Side-chain replacements in a minibinder against the pathogenicity locus protein of the FCB group

Target sequence, possibly a single domain of the protein: MTPGSAPDDTQELQGIPGVGPSIARDLTELGIRRVEDLLGRDPNELYERLSARRGVRMDPCVLYVFRCAVYFAETERPEREFLKWWNWKRRVHANERSGAPT

Starting binder sequence: SAEEELERFYREFSRYLRRRIDYVIRQYRRRRRNGEEEEEEEEEELIDRIEEVIQSALFSFEFRFDQLMERLRRRRRQ

This is the structural model for those sequences.
């Protein structure tokens, strides 16, 4: 094993707009370890599961980041404006299912 | 008291916002000193980062303020 510089398991995830170390750890806890693990995922379901794991309602920015992240993973040539996670407050991702429990 | 909680909320939010903006500006100044990217690209990135900070702060403000108001109203009923 090469000393000094073990790969950070979350480094790939932190390439996603709005995903820093904390949200990357959150995604890992939800079973998302690579960008491709986001394909087909429902951002609202991810947000609700995270809130349940924490026992509190998470900051809604997390939901907006999740929406942006799924778009990022599913889009070969993403548009610049849709990589600004704060634009996802009102823009709901097509994968979202209303009322689904986790 | 409600007054004390509202004043603390304002102070904490203001401090948070100042720290976030200061961090972004410091990173921009560091990159400019090191010549890491072209000036136009660095300025565009700075503007985007500041927009992100402001939008994030507005969302957090609304979220936490609603939580505070819910707590204060519930406490009054008890």
């Amino acid at each position: 094993m090469t000393p000094g510089s073990a790969p950070d398991d979350t480094q790939e995830l932190q390439g996603i707009p709005g995903v820093g170390p904390s949200i990357a750890r959150d995604l890992t806890e939800l079973g998302i370890r690579r960008v491709e693990d986001l394909l087909g995922r429902d951002p609202n379901e991810l947000y609700e599961r995270l809130s349940a794991r924490r026992g509190v309602r998470m900051d809604p920015c997390v939901l907006y980041v999740f929406r942006c992240a799924v778009y990022f993973a599913e889009t070969e040539r993403p548009e610049r404006e849709f990589l600004k996670w704060w634009n996802w407050k009102r823009r709901v991702h097509a994968n979202e299912r209303s009322g689904a429990p986790t | 008291s409600a007054e004390e909680e509202l004043e603390r909320f304002y102070r904490e939010f203001s401090r948070y916002l100042r720290r976030r903006i200061d961090y972004v500006i410091r990173q921009y100044r560091r990159r400019r000193r090191n010549g890491e990217e072209e000036e136009e690209e660095e300025e565009e990135e700075l503007i985007d980062r500041i927009e992100e900070v402001i939008q994030s702060a507005l969302f957090s403000f609304e979220f936490r303020f609603d939580q505070l108001m819910e707590r204060l109203r519930r406490r009054r009923r008890q």

The complexes described here are computer models, and every binding outcome is a prediction drawn from them rather than a measurement.

Mutant 1. The starting design, which serves as the first template, receives E51W in its second helix. Glu51 forms a salt bridge with target Lys84, and it both hydrogen-bonds to and rests against target Trp86. For the E51W mutant, the predicted affinity declines. The binder can no longer be placed reliably on the target. Tryptophan lacks the charge and the hydrogen-bond acceptors of a carboxylate, and its bulk may also be hard to accommodate. The template is unchanged.

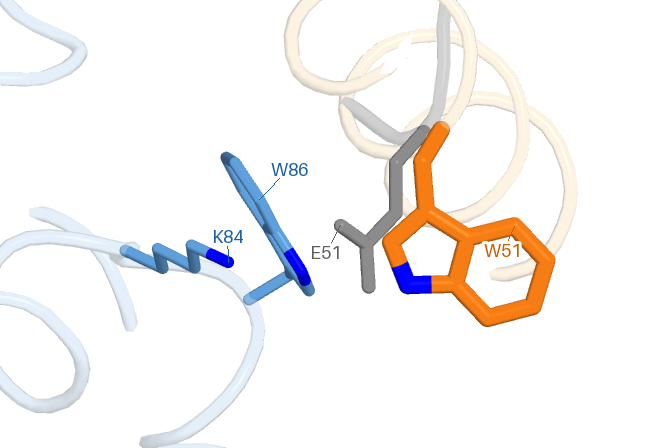
E51W superposed on the template's pose near target Lys84 and Trp86, with the old side chain in gray, the new one in orange and target residues in blue. Only one of the repeated predictions is pictured each time, with dashes for its possible hydrogen bonds; the description keeps to bonds found in a majority of the models.

Mutant 2. S56H replaces a small second-helix residue that touches target Trp85. Introduce S56H and the result is an improvement in predicted binding. His56 keeps the Trp85 contact and also reaches target Cys61. The imidazole ring probably fills space between these two residues that serine leaves empty. This mutant becomes the template.

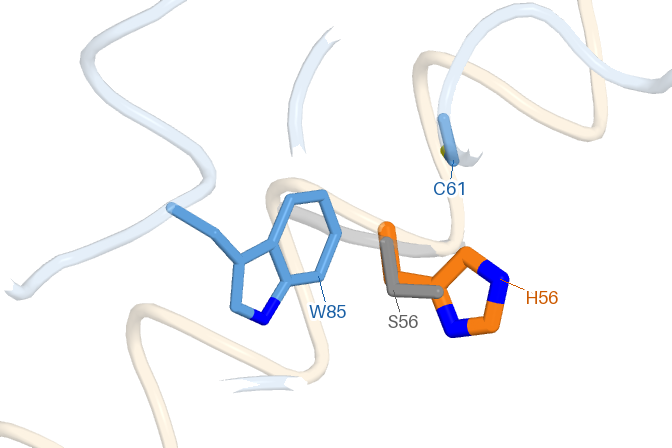
S56H with target Cys61 and Trp85.

Mutant 3. I47E and F59Y are made together in the second helix. Ile47 has no lasting contact with the target, whereas Phe59 lies among target Cys61, Tyr64, Trp85, Trp86 and Lys89. The predicted affinity class for this pair is improved. Tyr59 retains all those neighbors and adds a hydrogen bond to the backbone of Trp86, while Glu47 stays clear of the target. Adding a polar anchor without giving up the aromatic ring is a plausible source of the gain, although the two effects are not separated. Both replacements enter the template.

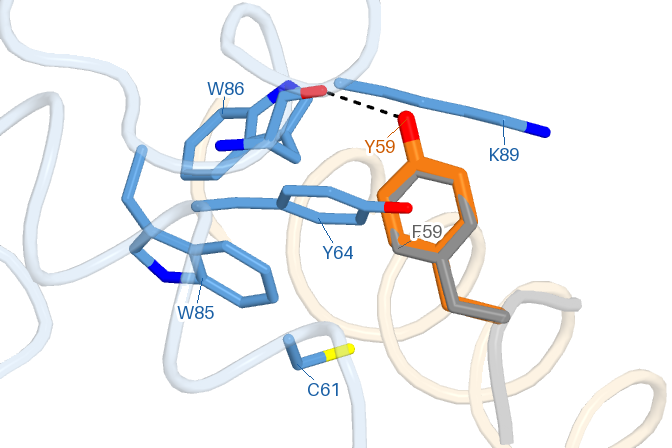
F59Y with target Cys61, Tyr64, Trp85, Trp86 and Lys89.

Mutant 4. The replacements are F9L, E44Q and H56F. Phe9, in the first helix, does not engage the target; Glu44, in the second, pairs with target Arg80; and His56 touches target Cys61 and Trp85. Should the binder carry all three, its affinity is expected to fall sharply. Leu9 makes no contact, and Phe56 extends to target Ile23 and Val65 while keeping its former partners. Gln44 still touches Arg80 but cannot form the salt bridge, and binder Asp48 loses its own to target Lys84. Weaker charge pairing may outweigh the added nonpolar contact, but no single replacement can be blamed. The template stands.

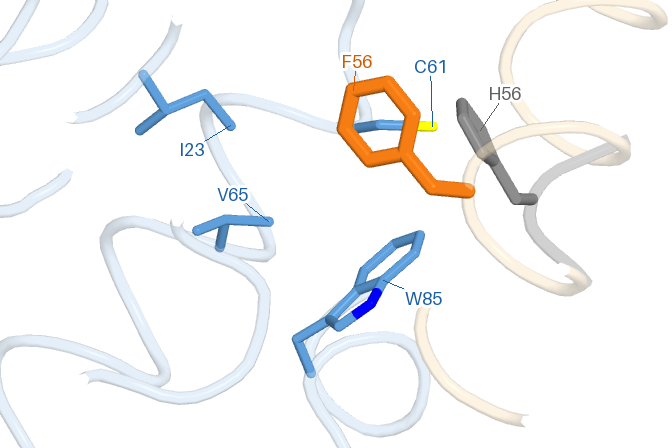
H56F with target Ile23, Cys61, Val65 and Trp85.

Mutant 5. Q55F alters a second-helix residue that leans on target Trp86. For the Q55F mutant, the computed affinity improves. Phe55 has the same partner, so the gain presumably reflects a better fit: a flat, nonpolar ring can cover an indole more effectively than a flexible amide side chain. Phe55 is carried forward.

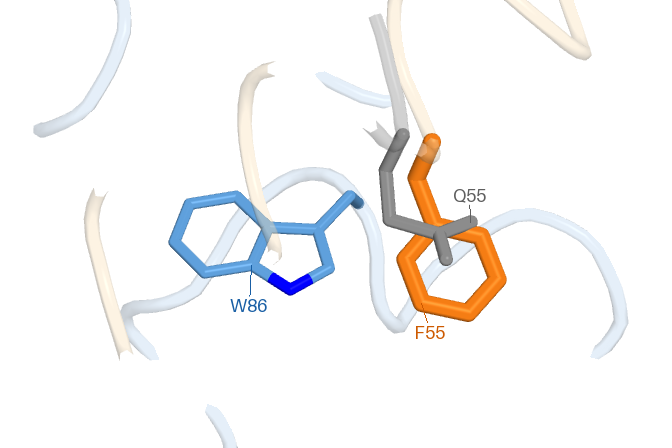
Q55F with target Trp86.

Mutant 6. E52Y, Y59F and S60D are combined in the second helix. Glu52 hydrogen-bonds to target Trp85 and lies against both Trp85 and Trp86. Tyr59 contacts target Cys61, Tyr64, Trp86 and Lys89 and bonds to the Trp86 backbone, while Ser60 hydrogen-bonds to target Asp59. Introduce these three and a large decline in binding is predicted. Modelling yields no dependable arrangement of the complex. The set removes a carboxylate and the tyrosine hydroxyl and places a negative charge beside target Asp59, any of which could contribute. None is kept.

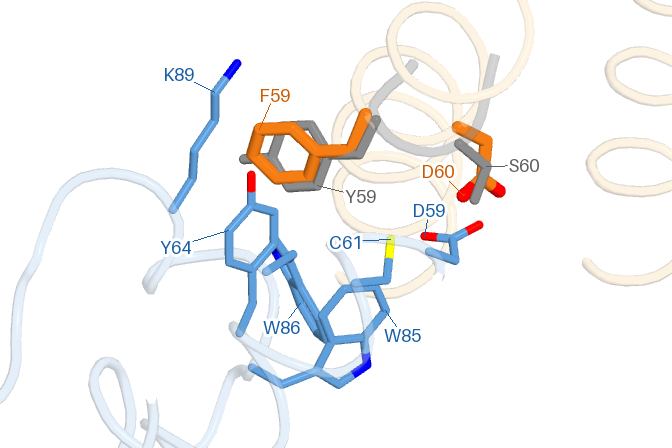
Y59F and S60D superposed on the template's pose, with target Asp59, Cys61, Tyr64, Trp85, Trp86 and Lys89.

Mutant 7. R8E in the first helix accompanies R64K in the second. Neither binder arginine has a persistent target partner. The predicted affinity class for this pair is essentially unaltered. Glu8 and Lys64 likewise remain off the interface, which probably explains why even a charge reversal is tolerated. The template keeps both arginines.

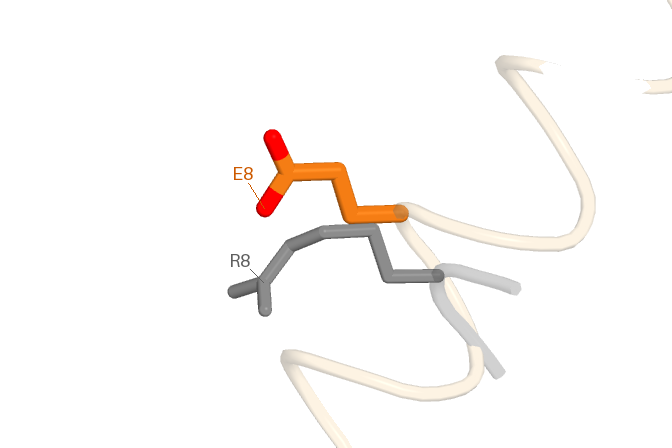
R8E, with no target residue near enough to be drawn.

Mutant 8. D48K and F63Q fall toward opposite ends of the second helix's binding face. Asp48 forms salt bridges with target Arg80 and Lys84, and Phe63 lies across target Arg57, Met58, Asp59 and Pro60. Should the binder carry this pair, its affinity is predicted to drop steeply. No binding position emerges with confidence. Lys48 would face two like charges, and Gln63 would offer the target a polar amide in place of a broad ring, so both ends may be loosened at once. The pair is discarded.

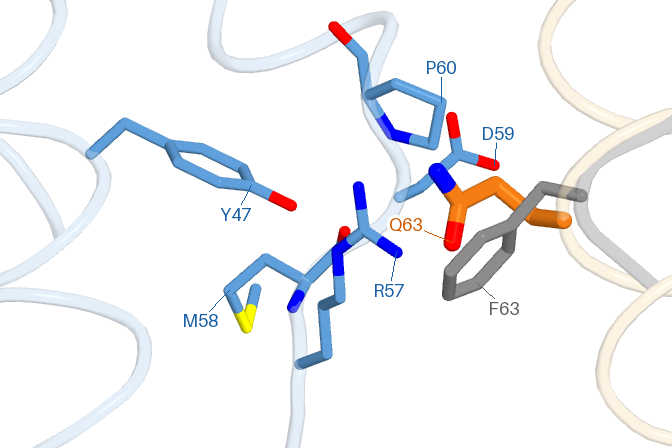
F63Q superposed on the template's pose, with target Tyr47, Arg57, Met58, Asp59 and Pro60.

Mutant 9. E52D and E62R change two second-helix glutamates. Glu52 lies along target Trp85 and Trp86, hydrogen-bonding to the former, and Glu62 pairs with target Lys89. For this double mutant, the modelled affinity declines greatly. How it would sit on the target is uncertain. Aspartate may be too short to reproduce the Glu52 contacts, and Arg62 would be expected to repel Lys89, though their shares in the loss are unknown. The template is retained.

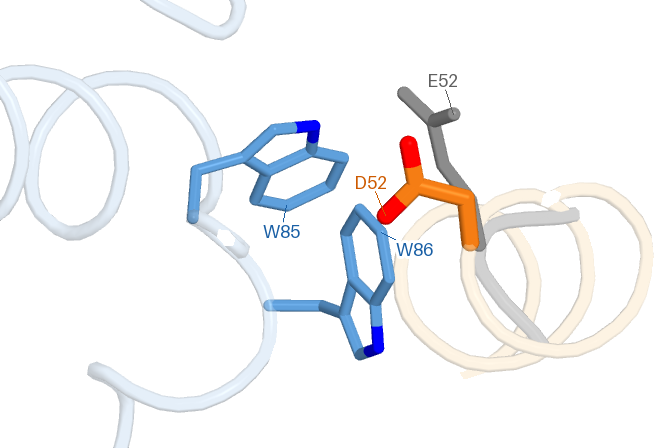
E52D superposed on the template's pose, with target Trp85 and Trp86.

Mutant 10. F13S, Y16R and Q27R in the first helix are joined by L46F in the second. None of the original residues is in regular contact with the target. Introduce all four and predicted binding improves. The new side chains also stay off the target, so the contacts do not explain the result; an effect on the binder's own fold or surface is possible. The four pass into the template together.

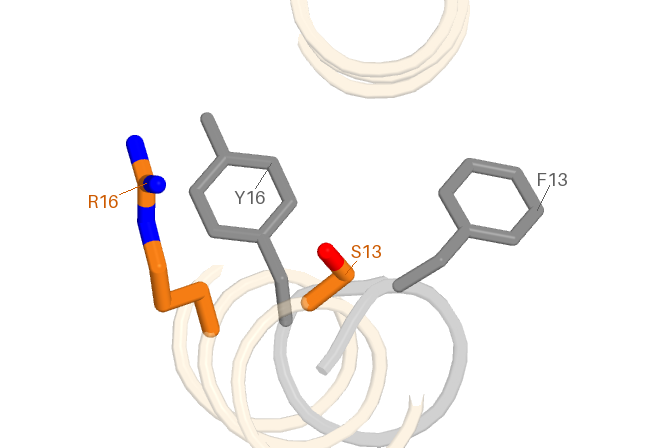
F13S and Y16R, with no target residue within drawing range.

Mutant 11. E52Y is made alone, at the glutamate that touches target Trp85 and Trp86 and hydrogen-bonds to Trp85. The predicted affinity class for E52Y is severely compromised. Tyr52 still meets both tryptophans, but the hydrogen bond is gone. Binder Glu51 regains a salt bridge to target Lys84, absent from the current template, without rescuing the mutant. Position 52 appears to need an acceptor at the right reach, which would also fit mutants 6 and 9. Glu52 remains in the template.

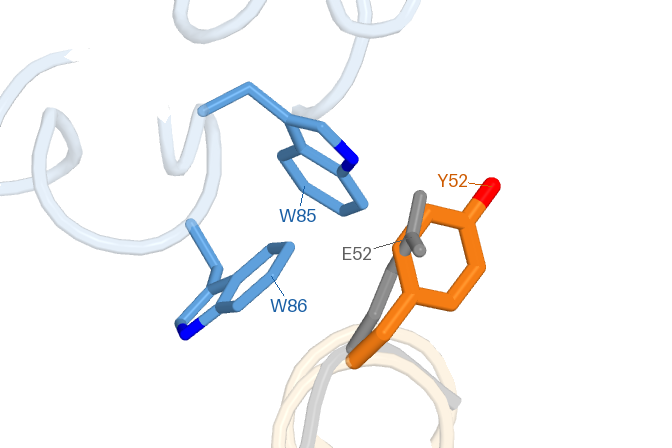
E52Y with target Trp85 and Trp86.

Mutant 12. H56Q, F63R and Q67L are all in the second helix. His56 contacts target Cys61 and Trp85, Phe63 covers the target stretch from Arg57 to Pro60, and Gln67 only grazes target Arg57. Should the binder carry these replacements, its computed affinity will fall markedly. Gln56 keeps only Trp85, Arg63 touches Pro60 and hydrogen-bonds to the Arg57 backbone, and Leu67 has no stable partner. Binder Glu51 gains the bridge to target Lys84 but loses its hydrogen bond to Trp86, and binder Ser60 loses its bond to target Asp59. The new polar contacts seem a poor exchange for these bonds and the packing of two rings. The template is unchanged.

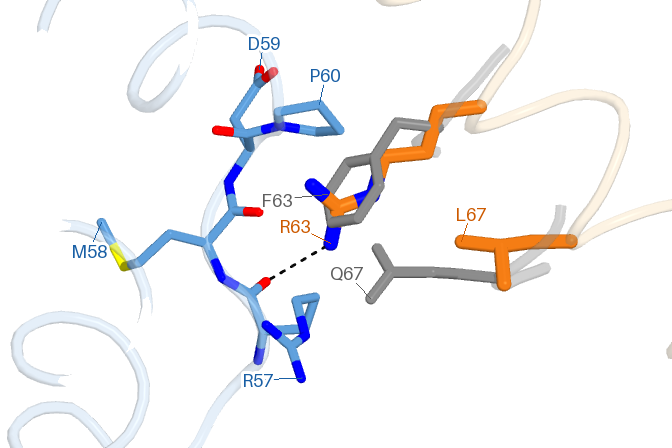
F63R and Q67L with target Arg57, Met58, Asp59 and Pro60.

Mutant 13. E44D, H56F and Y59V are combined. In this template Glu44 only brushes target Arg80, His56 adjoins target Cys61 and Trp85, and Tyr59 sits among target Cys61, Tyr64, Trp85, Trp86 and Lys89 with its bond to the Trp86 backbone. For this triple mutant, the predicted affinity declines. Asp44 and Phe56 have much the same contacts as their predecessors, but Val59 reaches only target Pro60, Cys61 and Tyr64. Binder Phe55 picks up Tyr64, Trp85 and Lys89, while the binder's Glu51 hydrogen bond to Trp86 and Glu62 salt bridge to Lys89 disappear. Phe55 may be compensating incompletely for the missing tyrosine, although Y59V is not tested alone. None of the three is adopted.

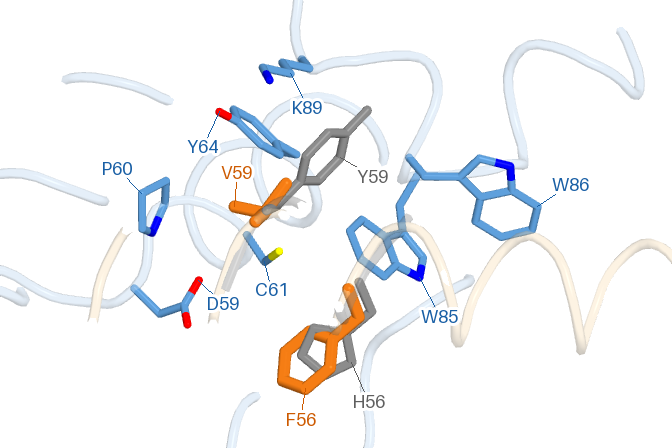
Y59V and H56F with target Asp59, Pro60, Cys61, Tyr64, Trp85, Trp86 and Lys89.

Mutant 14. E52D, F55T and H56K alter the residues around the target's adjacent tryptophans. Glu52 touches both and bonds to Trp85, Phe55 rests on Trp86, and His56 meets Trp85 and target Cys61. Introduce this set and the models indicate a large decline in binding. They do not settle on a credible complex. Shortening the acid while removing two rings probably leaves the tryptophans with too little complementary surface. The template stands.

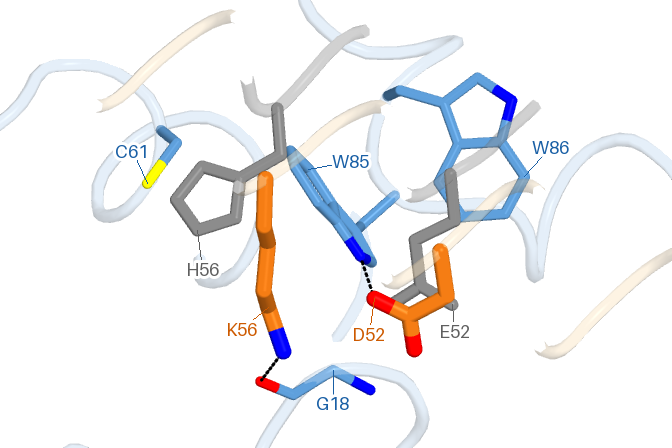
E52D and H56K superposed on the template's pose, with target Gly18, Cys61, Trp85 and Trp86.

Mutant 15. F63M replaces the ring that spans target Arg57, Met58, Asp59 and Pro60. The predicted affinity class for F63M is compromised. Met63 holds on to Met58, Asp59 and Pro60 but no longer reaches Arg57. Nonpolar character alone seems insufficient: a broad, rigid ring may suit this surface better than a flexible chain, in keeping with the glutamine and arginine of mutants 8 and 12. Phe63 is kept.

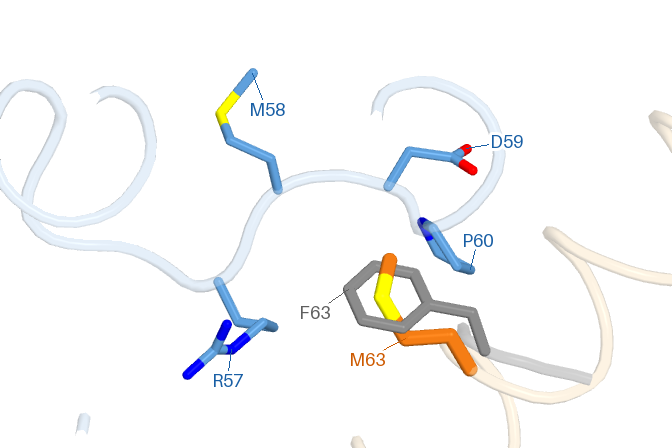
F63M with target Arg57, Met58, Asp59 and Pro60.

Mutant 16. F9L and Y23K in the first helix are made with E42V in the second. None of the three positions maintains contact with the target. Should the binder carry this set, its affinity is predicted to rise. The new residues are also outside the interface, leaving the gain unexplained by contacts. Its presence here suggests that F9L is unlikely to have caused the loss in mutant 4 by itself. All three are carried forward.

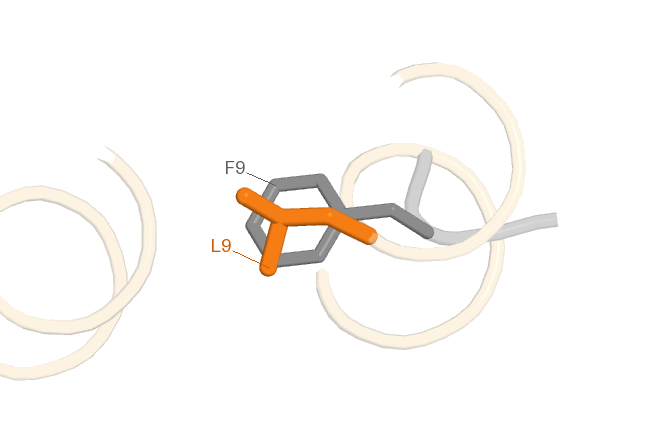
F9L, with no target residue close enough to appear.

Mutant 16 is the best design overall, with a confidently modelled interface and predicted binding far better than that of the start. It carries F9L, F13S, Y16R, Y23K, Q27R, E42V, L46F, I47E, Q55F, S56H and F59Y.

Final binder sequence: SAEEELERLYRESSRRLRRRIDKVIRRYRRRRRNGEEEEEEVEEEFEDRIEEVIFHALYSFEFRFDQLMERLRRRRRQ

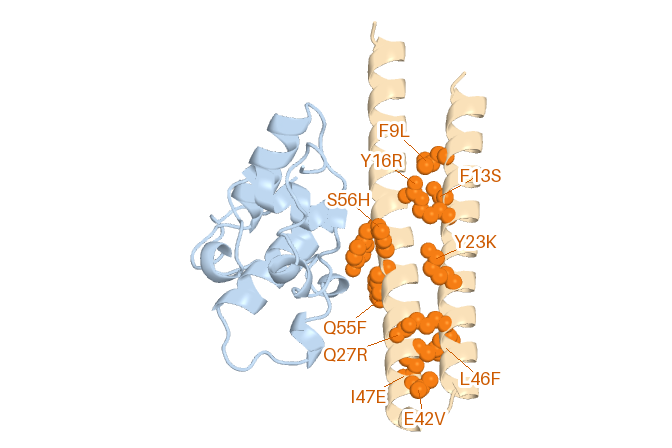
The whole final complex, with the target in pale blue, the binder in pale orange and side chains that differ from the start as orange spheres.

For this target, the predictions favor a helix that presents rings flanked by acidic side chains, as the binder's second helix does. At the center, binder Phe55 covers target Trp86, His56 spans target Cys61 and Trp85, and Tyr59 fits among target Cys61, Tyr64, Trp85, Trp86 and Lys89 while bonding to the Trp86 backbone. Further along, binder Phe63 covers target Arg57 through Pro60, and Ser60 hydrogen-bonds to target Asp59. Binder Glu51 and Glu52 provide hydrogen bonds to target Trp86 and Trp85, respectively. At the edges, binder Glu44 pairs with target Arg80, Asp48 with Arg80 and Lys84, and Glu62 with Lys89.

The clearest things to avoid, each tested alone, are tryptophan at binder position 51, tyrosine at 52 and methionine at 63. Combined replacements also argue, less directly, against neutralizing or reversing the edge charges, shortening Glu52, placing an acid at 60, or exchanging the central rings for small or flexible side chains. Positions away from the interface tolerate varied chemistry and can improve predicted binding, for reasons the contacts do not reveal.